# Designing a minibinder against a bacterial response regulator receiver domain

A tyrosine on the target's last helix stood out at this site, meeting the starting binder through both side-chain packing and a hydrogen bond. The target was a bacterial response regulator receiver domain-containing protein, and the binder was an 82-residue minibinder.

Target sequence: MKDQIQPLQILLLEDDDADVKAVQRTFKKAKIANPIIRAVDGVEGLEILRGTNGREKLNMPYLVLVDLNMPRMGGIDFIRELRADEELKKTIVFILTTSKSQEDKAKAYDLNVAGYIVKEVAGQDFLRLVELVDAYWRIVELPD

Starting binder: GLAFFPLDSEDIKKLKAFLAEYKEDGPFKFSAENISIEKTEDNKLVISFGSSDDGYMYINLRLEVKSPEQFRKLIDLIFKEQ

Predicted starting complex, target first:
């Protein structure tokens, strides 16, 4: 039935346009062609994931890159909503943020995030996480 | 290939030796200074990397693995030499 492997999509929750451009440049330099869908905050992120408020629903496979500090709904509250949603609770989430706070790290870890990455010093290493999840998705979709 | 976690050559040797003795069933646990890799009884691959001291990256990735074959394929991809 299914004949095509869909590329892993990146849902990027980030309110700062300069930070969005930085992520896009890093993907381009590493020749990572995975689509990036941008949401400006947690509210828009949920609308995209649920296909509500006139948004087209984002279908698997995807992962989420999320900043903690955003208007209306910040990253922690957004992740709490994900984990409370039976359809979305297993969503793979990486935090990409300026916060070095141990309290923020602890909250994120309690919400089962896959990673906490500090923007100021991240460099190219977080792209390896994208490649890992992309490879995982392809392994899971391939028949034995 | 996909080489995404920095392991030194000694840790790679330890991991390969550990995998060679691993049966295709049951839990799996491997630890090195900067990384731990576990296959849980409920068939999840858990990869943890990083330190809270000076680290800017703190990873705890949990992936569902539905067969021993998927587990081996994923480990092979993760630790394939660049």
């Amino acid at each position: 039935m299914k004949d095509q492997i869909q590329p892993l999509q990146i849902l990027l929750l980030e309110d700062d346009d300069a930070d969005v451009k930085a992520v896009q440049r890093t993907f381009k330099k590493a020749k990572i062609a995975n689509p990036i869908i941008r949401a400006v905050d947690g509210v828009e992120g949920l609308e995209i994931l649920r296909g509500t408020n006139g948004r087209e629903k984002l279908n698997m496979p995807y992962l989420v890159l999320v900043d903690l500090n955003m208007p209306r709904m910040g990253g922690i509250d957004f992740i709490r909503e994900l984990r409370a949603d039976e359809e979305l609770k297993k969503t793979i989430v990486f935090i990409l943020t300026t916060s070095k706070s141990q309290e923020d790290k602890a909250k994120a870890y309690d919400l089962n995030v896959a990673g906490y990455i500090v923007k100021e010093v991240a460099g190219q290493d977080f792209l390896r996480l994208v490649e890992l999840v992309d490879a995982y998705w392809r392994i899971v979709e391939l028949p034995d | 290939g996909l080489a995404f976690f920095p392991l030194d050559s000694e840790d790679i040797k330890k991991l390969k030796a550990f995998l060679a003795e691993y049966k295709e069933d049951g839990p799996f646990k491997f630890s090195a200074e900067n990384i731990s890799i576990e296959k849980t009884e409920d068939n999840k691959l858990v990869i943890s990397f990083g330190s809270s001291d000076d680290g800017y990256m703190y990873i705890n990735l949990r992936l569902e693995v539905k067969s021993p074959e998927q587990f081996r394929k994923l480990i092979d991809l993760i630790f394939k030499e660049q």

All structures and binding outcomes here were predicted by computer, and none was measured.

In the starting complex, the binder's fourth strand and the loop before it made backbone hydrogen bonds with target A114, Y116 and V118. Its second helix lay against target L132, I139 and that tyrosine, Y136. A script chose the swaps and applied each set to the working design, meaning the best design up to that point. Positions up to 82 below belong to the binder, and all higher numbers belong to the target.

## Positions outside the contact surface

The predicted affinity with P to E at position 6 roughly equalled that of the starting design, so the swap was dropped. Neither side chain at this loop position kept steady contact with the target. Elsewhere, binder Q70 reached V140, while Y56 lost its hydrogen bond to D125 and L61 lost touch with A114.

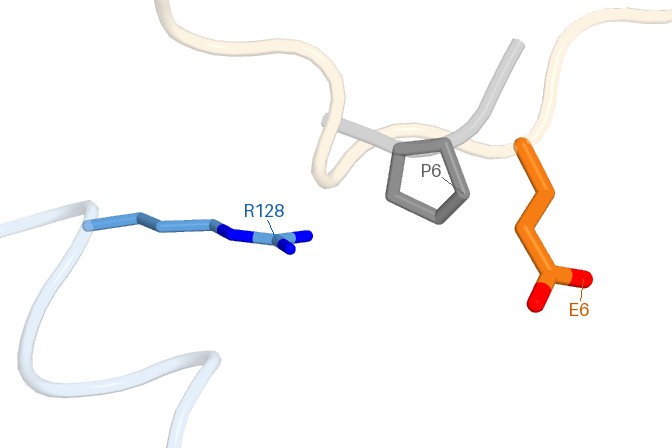
P to E at position 6, with the old side chain in gray, the new one in orange and target R128 in blue. Dashes in these pictures mark polar contacts in a single prediction; the discussion ignores those that don't recur across predictions.

For T to K at position 40, predicted binding improved, and this variant became the working design. The position lay on the second strand and made no lasting target contact as either residue. In the new model, binder D53 formed a salt bridge with K105, F5 met D125 and F49 met L132. The Y56 hydrogen bond to D125, the E64 salt bridge with K90 and the I78 contact with L132 disappeared. Any benefit was presumably indirect, since no contact of the lysine explained it.

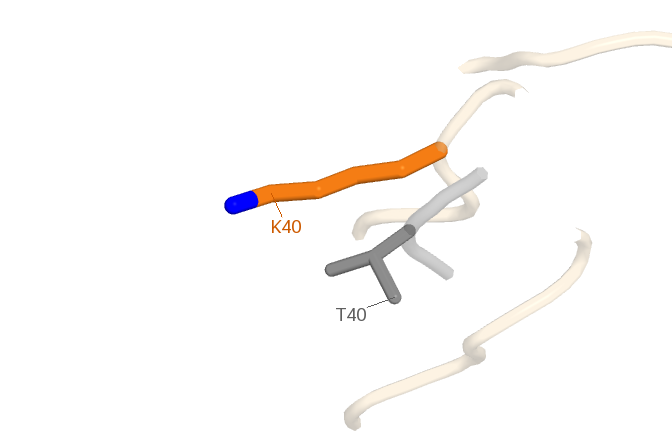
T to K at position 40, with the old binder laid onto the new pose and no target residue near enough to draw.

## The pairing strand and the helix beside it

When M to I at position 57 was introduced, the modelled complex was about as tight as before, and methionine stayed. On the fourth strand, methionine had rested against target I117 and D125, whereas the shorter, branched isoleucine touched V121. One modest patch of packing seemed to replace another.

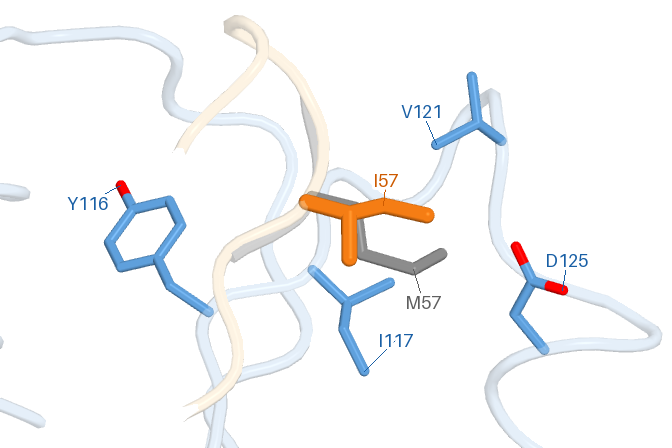
M to I at position 57, with target Y116, I117, V121 and D125.

Pairing S to T at position 67 with E to L at position 81 was predicted to favor binding, and both swaps were carried forward. Loop position 67 only grazed target D144 before and after. On the second helix, the glutamate had lacked a steady partner, but the leucine settled against L132. Binder L77 also gained contact with L132, while F4 lost it. Better nonpolar cover for this target leucine was a plausible cause, although neither swap was tested alone.

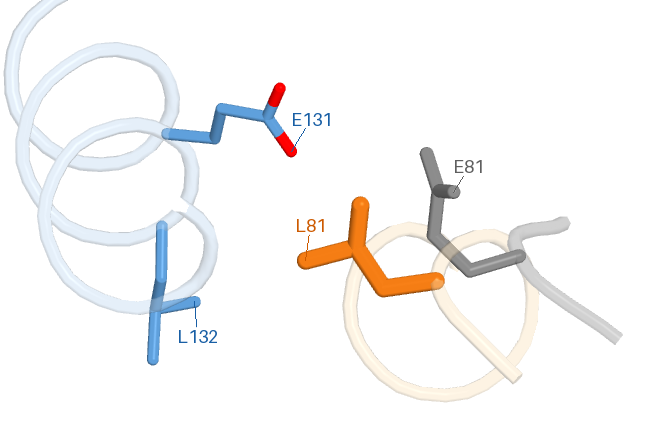
E to L at position 81, with target E131 and L132.

The variant with Y to W at position 58 and L to V at position 77 outperformed the working design in predicted binding and replaced it. On the fourth strand, the tyrosine had lain against target Y109 and Y116. Tryptophan kept those contacts and the backbone hydrogen bond to Y116, and its broader ring also reached A108, V113 and G115. On the helix, valine retained A135 but gave up the leucine's contacts with L132 and I139. The wider aromatic packing suggested an explanation, but the two contributions could not be separated.

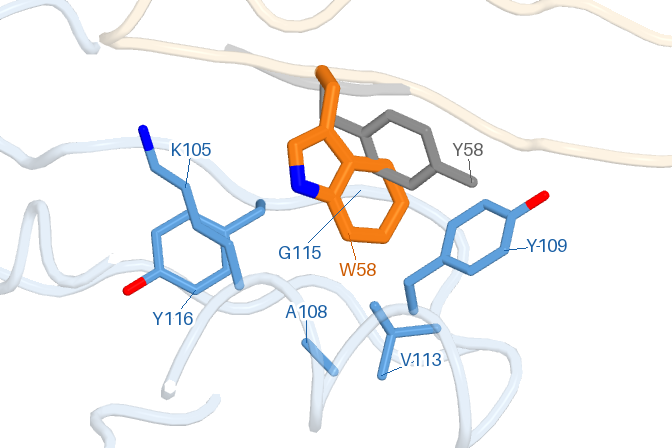
Y to W at position 58, with target K105, A108, Y109, V113, G115 and Y116.

Against the working design, L to Q at position 63 was predicted to lose heavily on binding, and it was discarded. This strand leucine had touched both L132 and Y136 on the target helix, and glutamine kept only Y136. Binder L61 also lost I92 and L74 lost I139, although M57 gained D125. A polar amide was probably a poor substitute in this nonpolar spot, where it would have to shed water while providing less packing.

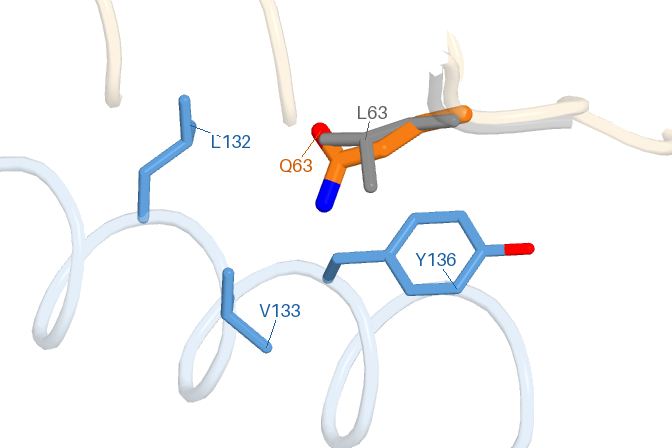
L to Q at position 63, with target L132, V133 and Y136.

The computed affinity with L to W at position 61 trailed that of the working design, so leucine stayed. It had sat against target I92, A114 and V133. Tryptophan kept these and added L132 and Y136, while binder L2 gained R128 and M57 gained D125. However, L63 lost its contact with L132. The large ring may have crowded its strand neighbor, so that touching more of the target gave a poorer fit.

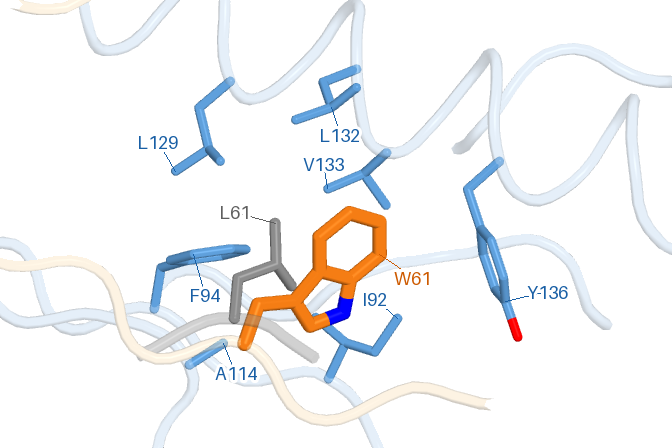
L to W at position 61, with target I92, F94, A114, L129, L132, V133 and Y136.

For L to M at position 61, predicted binding was essentially unchanged, and the swap was not kept. Methionine held on to target A114 and traded I92 and V133 for L132. Binder N60 also met Y109, and Q70 formed a hydrogen bond to the backbone of I139. The pocket apparently tolerated a flexible nonpolar side chain of about leucine's size.

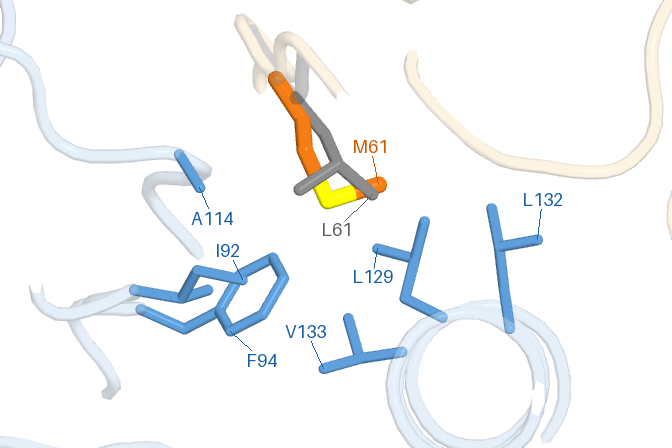
L to M at position 61, with target I92, F94, A114, L129, L132 and V133.

## Loops and the rim of the interface

With F to Y at position 4 and E to Q at position 69, the modelled complex was about as tight as before, and neither swap was adopted. The loop phenylalanine had only brushed target D125, and tyrosine found no steady partner. On the second helix, glutamine removed a negative charge near D144 and made only glancing contact with it. Relieving that possible repulsion brought no evident gain in this pairing.

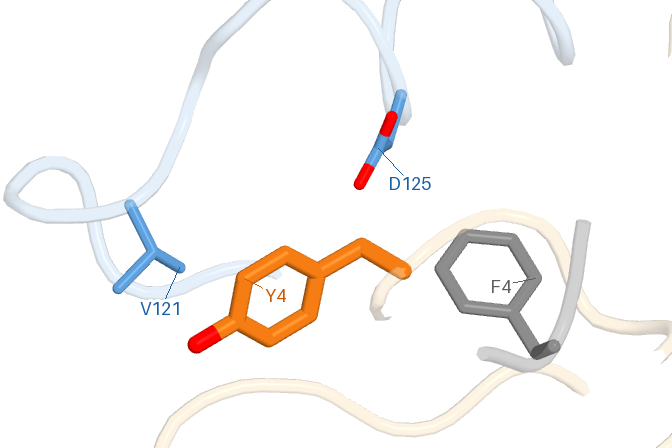
F to Y at position 4, with the old binder laid onto the new pose and target V121 and D125 drawn.

Combining F to L at position 5 with Y to F at position 56 had no clear effect on predicted binding, leaving the working design as it was. Loop position 5 shifted from target L132 to L129, and binder L61 lost I92. At position 56, phenylalanine preserved the tyrosine's packing against K100, V118 and V121 and its backbone hydrogen bond with V118. This suggested that the hydroxyl contributed little.

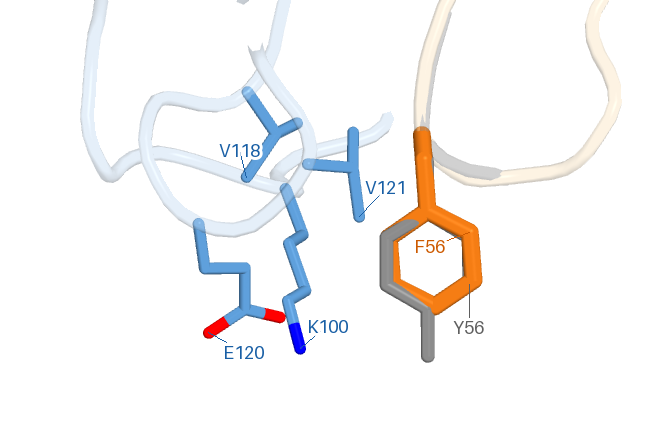
Y to F at position 56, with target K100, V118, E120 and V121.

## Around the target's last helix

The variant with L to V at position 63 and E to M at position 64 underperformed the working design in predicted binding and was set aside. Valine still touched target Y136 but no longer reached L132, while position 64 kept its backbone hydrogen bond to Y136. Binder L61 lost V133, although K66 gained V140 and Q70 bonded to the backbone of I139. The shorter side chain at 63 was a likely contributor, though the methionine could also have mattered.

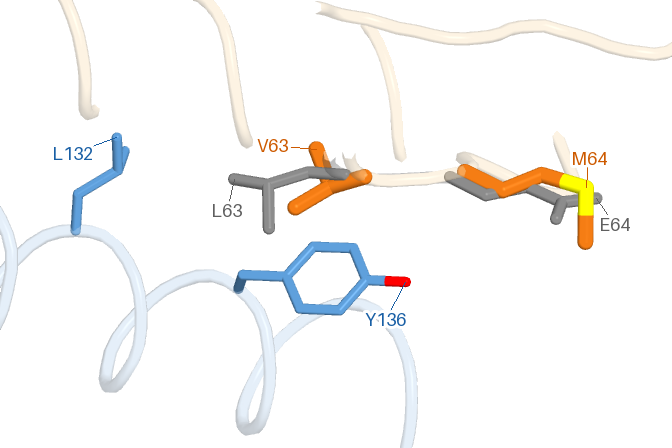
L to V at position 63 and E to M at position 64, with target L132 and Y136.

Against the working design, N to Q at position 60 with L to D at position 81 was expected to lose on binding, and both were dropped. Strand position 60 kept its backbone hydrogen bond with target A114. At 81, leucine had lain against E131 and L132, whereas aspartate held neither, perhaps because it was short of nonpolar surface and shared E131's charge. Binder F49 lost L132, and D53 lost its packing and salt bridge with K105. New contacts from L61 and I78 to L132, and from L74 to Y136, evidently did not compensate.

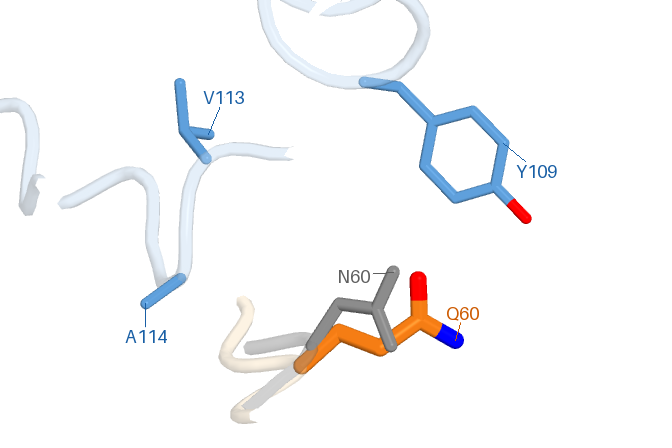
N to Q at position 60, with target Y109, V113 and A114.

The predicted affinity with L to V at position 63 and Q to E at position 70 fell below that of the working design, which was retained. Valine again kept target Y136 and lost L132. On the second helix, glutamate touched I139 and V140 just as glutamine had. The repeated loss of L132 pointed toward position 63, without excluding a cost from the new charge.

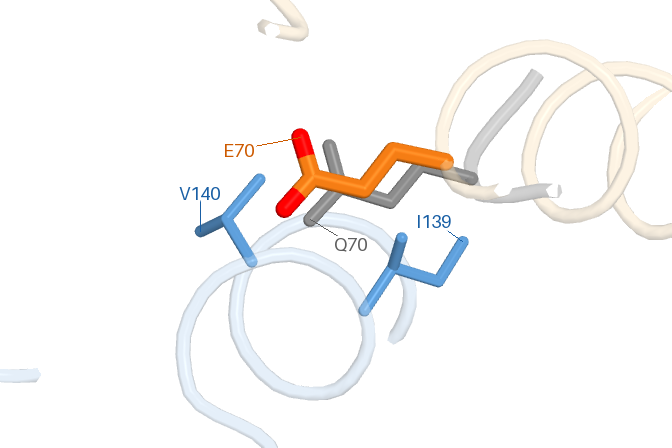
Q to E at position 70, with target I139 and V140.

For F to Q at position 5 with L to I at position 63, predicted binding weakened greatly, and the variant was discarded. Glutamine exchanged the phenylalanine's packing against target L132 for a hydrogen bond to R128. Isoleucine, which branches closer to the backbone than leucine, also lost L132 while keeping Y136. Binder L61 lost V133, and E64 lost its backbone hydrogen bond to Y136. Meanwhile, K66 gained V140 and a salt bridge with E141, and Q70 bonded to the backbone of I139. Uncovering L132 from both positions may have outweighed these additions.

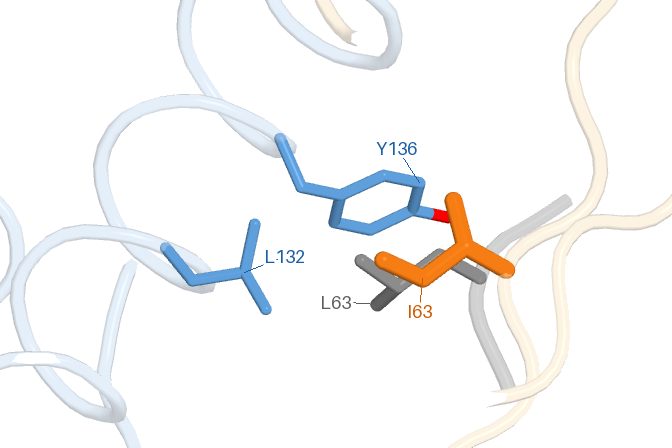
L to I at position 63, with target L132 and Y136.

When Q to F at position 70 was introduced, the modelled complex was far weaker, so glutamine stayed. Phenylalanine kept the contacts with target I139 and V140 and added Y136. The contacts did not explain the drop, although a rigid ring may have suited this spot less than a flexible polar side chain.

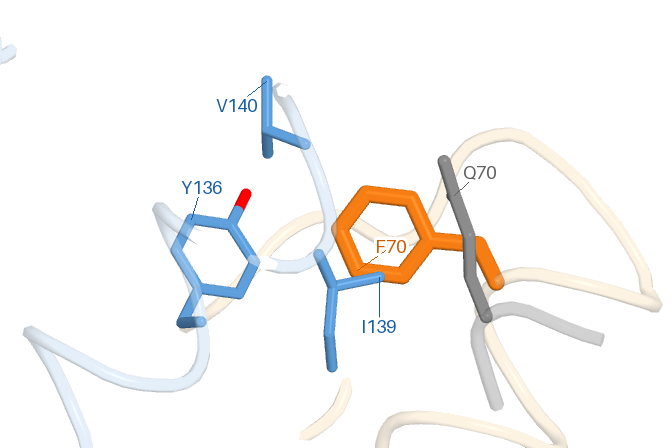
Q to F at position 70, with target Y136, I139 and V140.

Swapping Q to W at position 70 was predicted to be unfavorable for binding, and it was not kept. Tryptophan touched target I139 and V140 as glutamine had. Elsewhere, binder I59 gained F94 and I117 and L61 gained L132, while W58 lost A108 and D53 lost its packing and salt bridge with K105. Bulk alone seemed an inadequate explanation, because the smaller phenylalanine had fared worse.

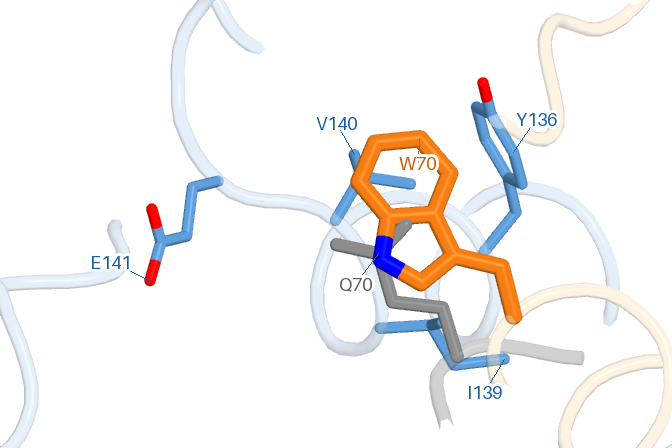
Q to W at position 70, with target Y136, I139, V140 and E141.

The variant with K to Q at position 73 and L to I at position 74 roughly matched the working design in predicted binding and was not adopted. Both helix positions stayed against target I139, and isoleucine also reached Y136. Binder K66 gained V140 and a salt bridge with E141, and Q70 bonded to the backbone of I139. These extra contacts appeared to add little overall.

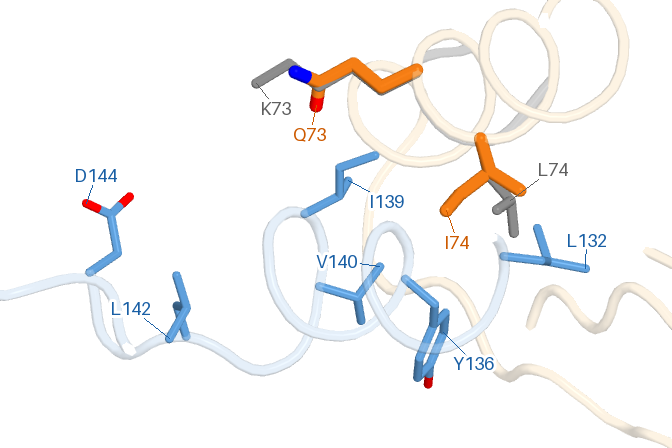
L to I at position 74 and K to Q at position 73, with target L132, Y136, I139, V140, L142 and D144.

## The interface as a whole

The best design carried T to K at position 40, Y to W at position 58, S to T at position 67, L to V at position 77 and E to L at position 81. Its predicted binding was far better than that of the start, and its interface was modelled with confidence.

Final binder: GLAFFPLDSEDIKKLKAFLAEYKEDGPFKFSAENISIEKKEDNKLVISFGSSDDGYMWINLRLEVKTPEQFRKLIDVIFKLQ

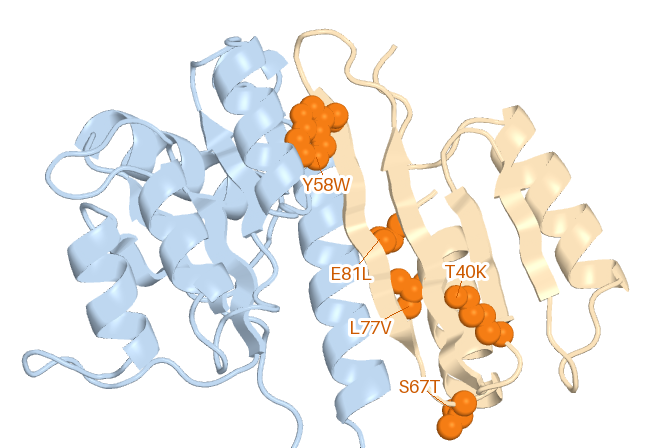
The whole final complex, with the target in pale blue, the binder in pale orange and the side chains that differ from the start as orange spheres.

The predictions favored a binder that paired its backbone at positions 56, 58 and 60 with target V118, Y116 and A114, and covered the nearby nonpolar surface. Either tyrosine or phenylalanine served at 56. Tryptophan at 58, introduced together with valine at 77, spread over the patch around target Y109. Methionine and isoleucine were comparable at 57, while 61 suited a medium nonpolar side chain, leucine or methionine, better than tryptophan. Lysine at 40 was favored without touching the target.

Along the target's last helix, the predictions favored nonpolar cover for L132 from binder F5, F49, L63 and L81. Leucine at 63 was the most consistent preference, since every variant that replaced it lost that position's contact with L132 and had weaker predicted binding, although only glutamine was tested alone. Glutamine was preferred at 70, beside target I139 and V140. The clearest things to avoid were glutamine at 63, tryptophan at 61 and aromatic rings at 70. Valine or isoleucine at 63, glutamine at 5 and acidic residues at 70 or 81 also looked unfavorable, on the weaker evidence of combined swaps.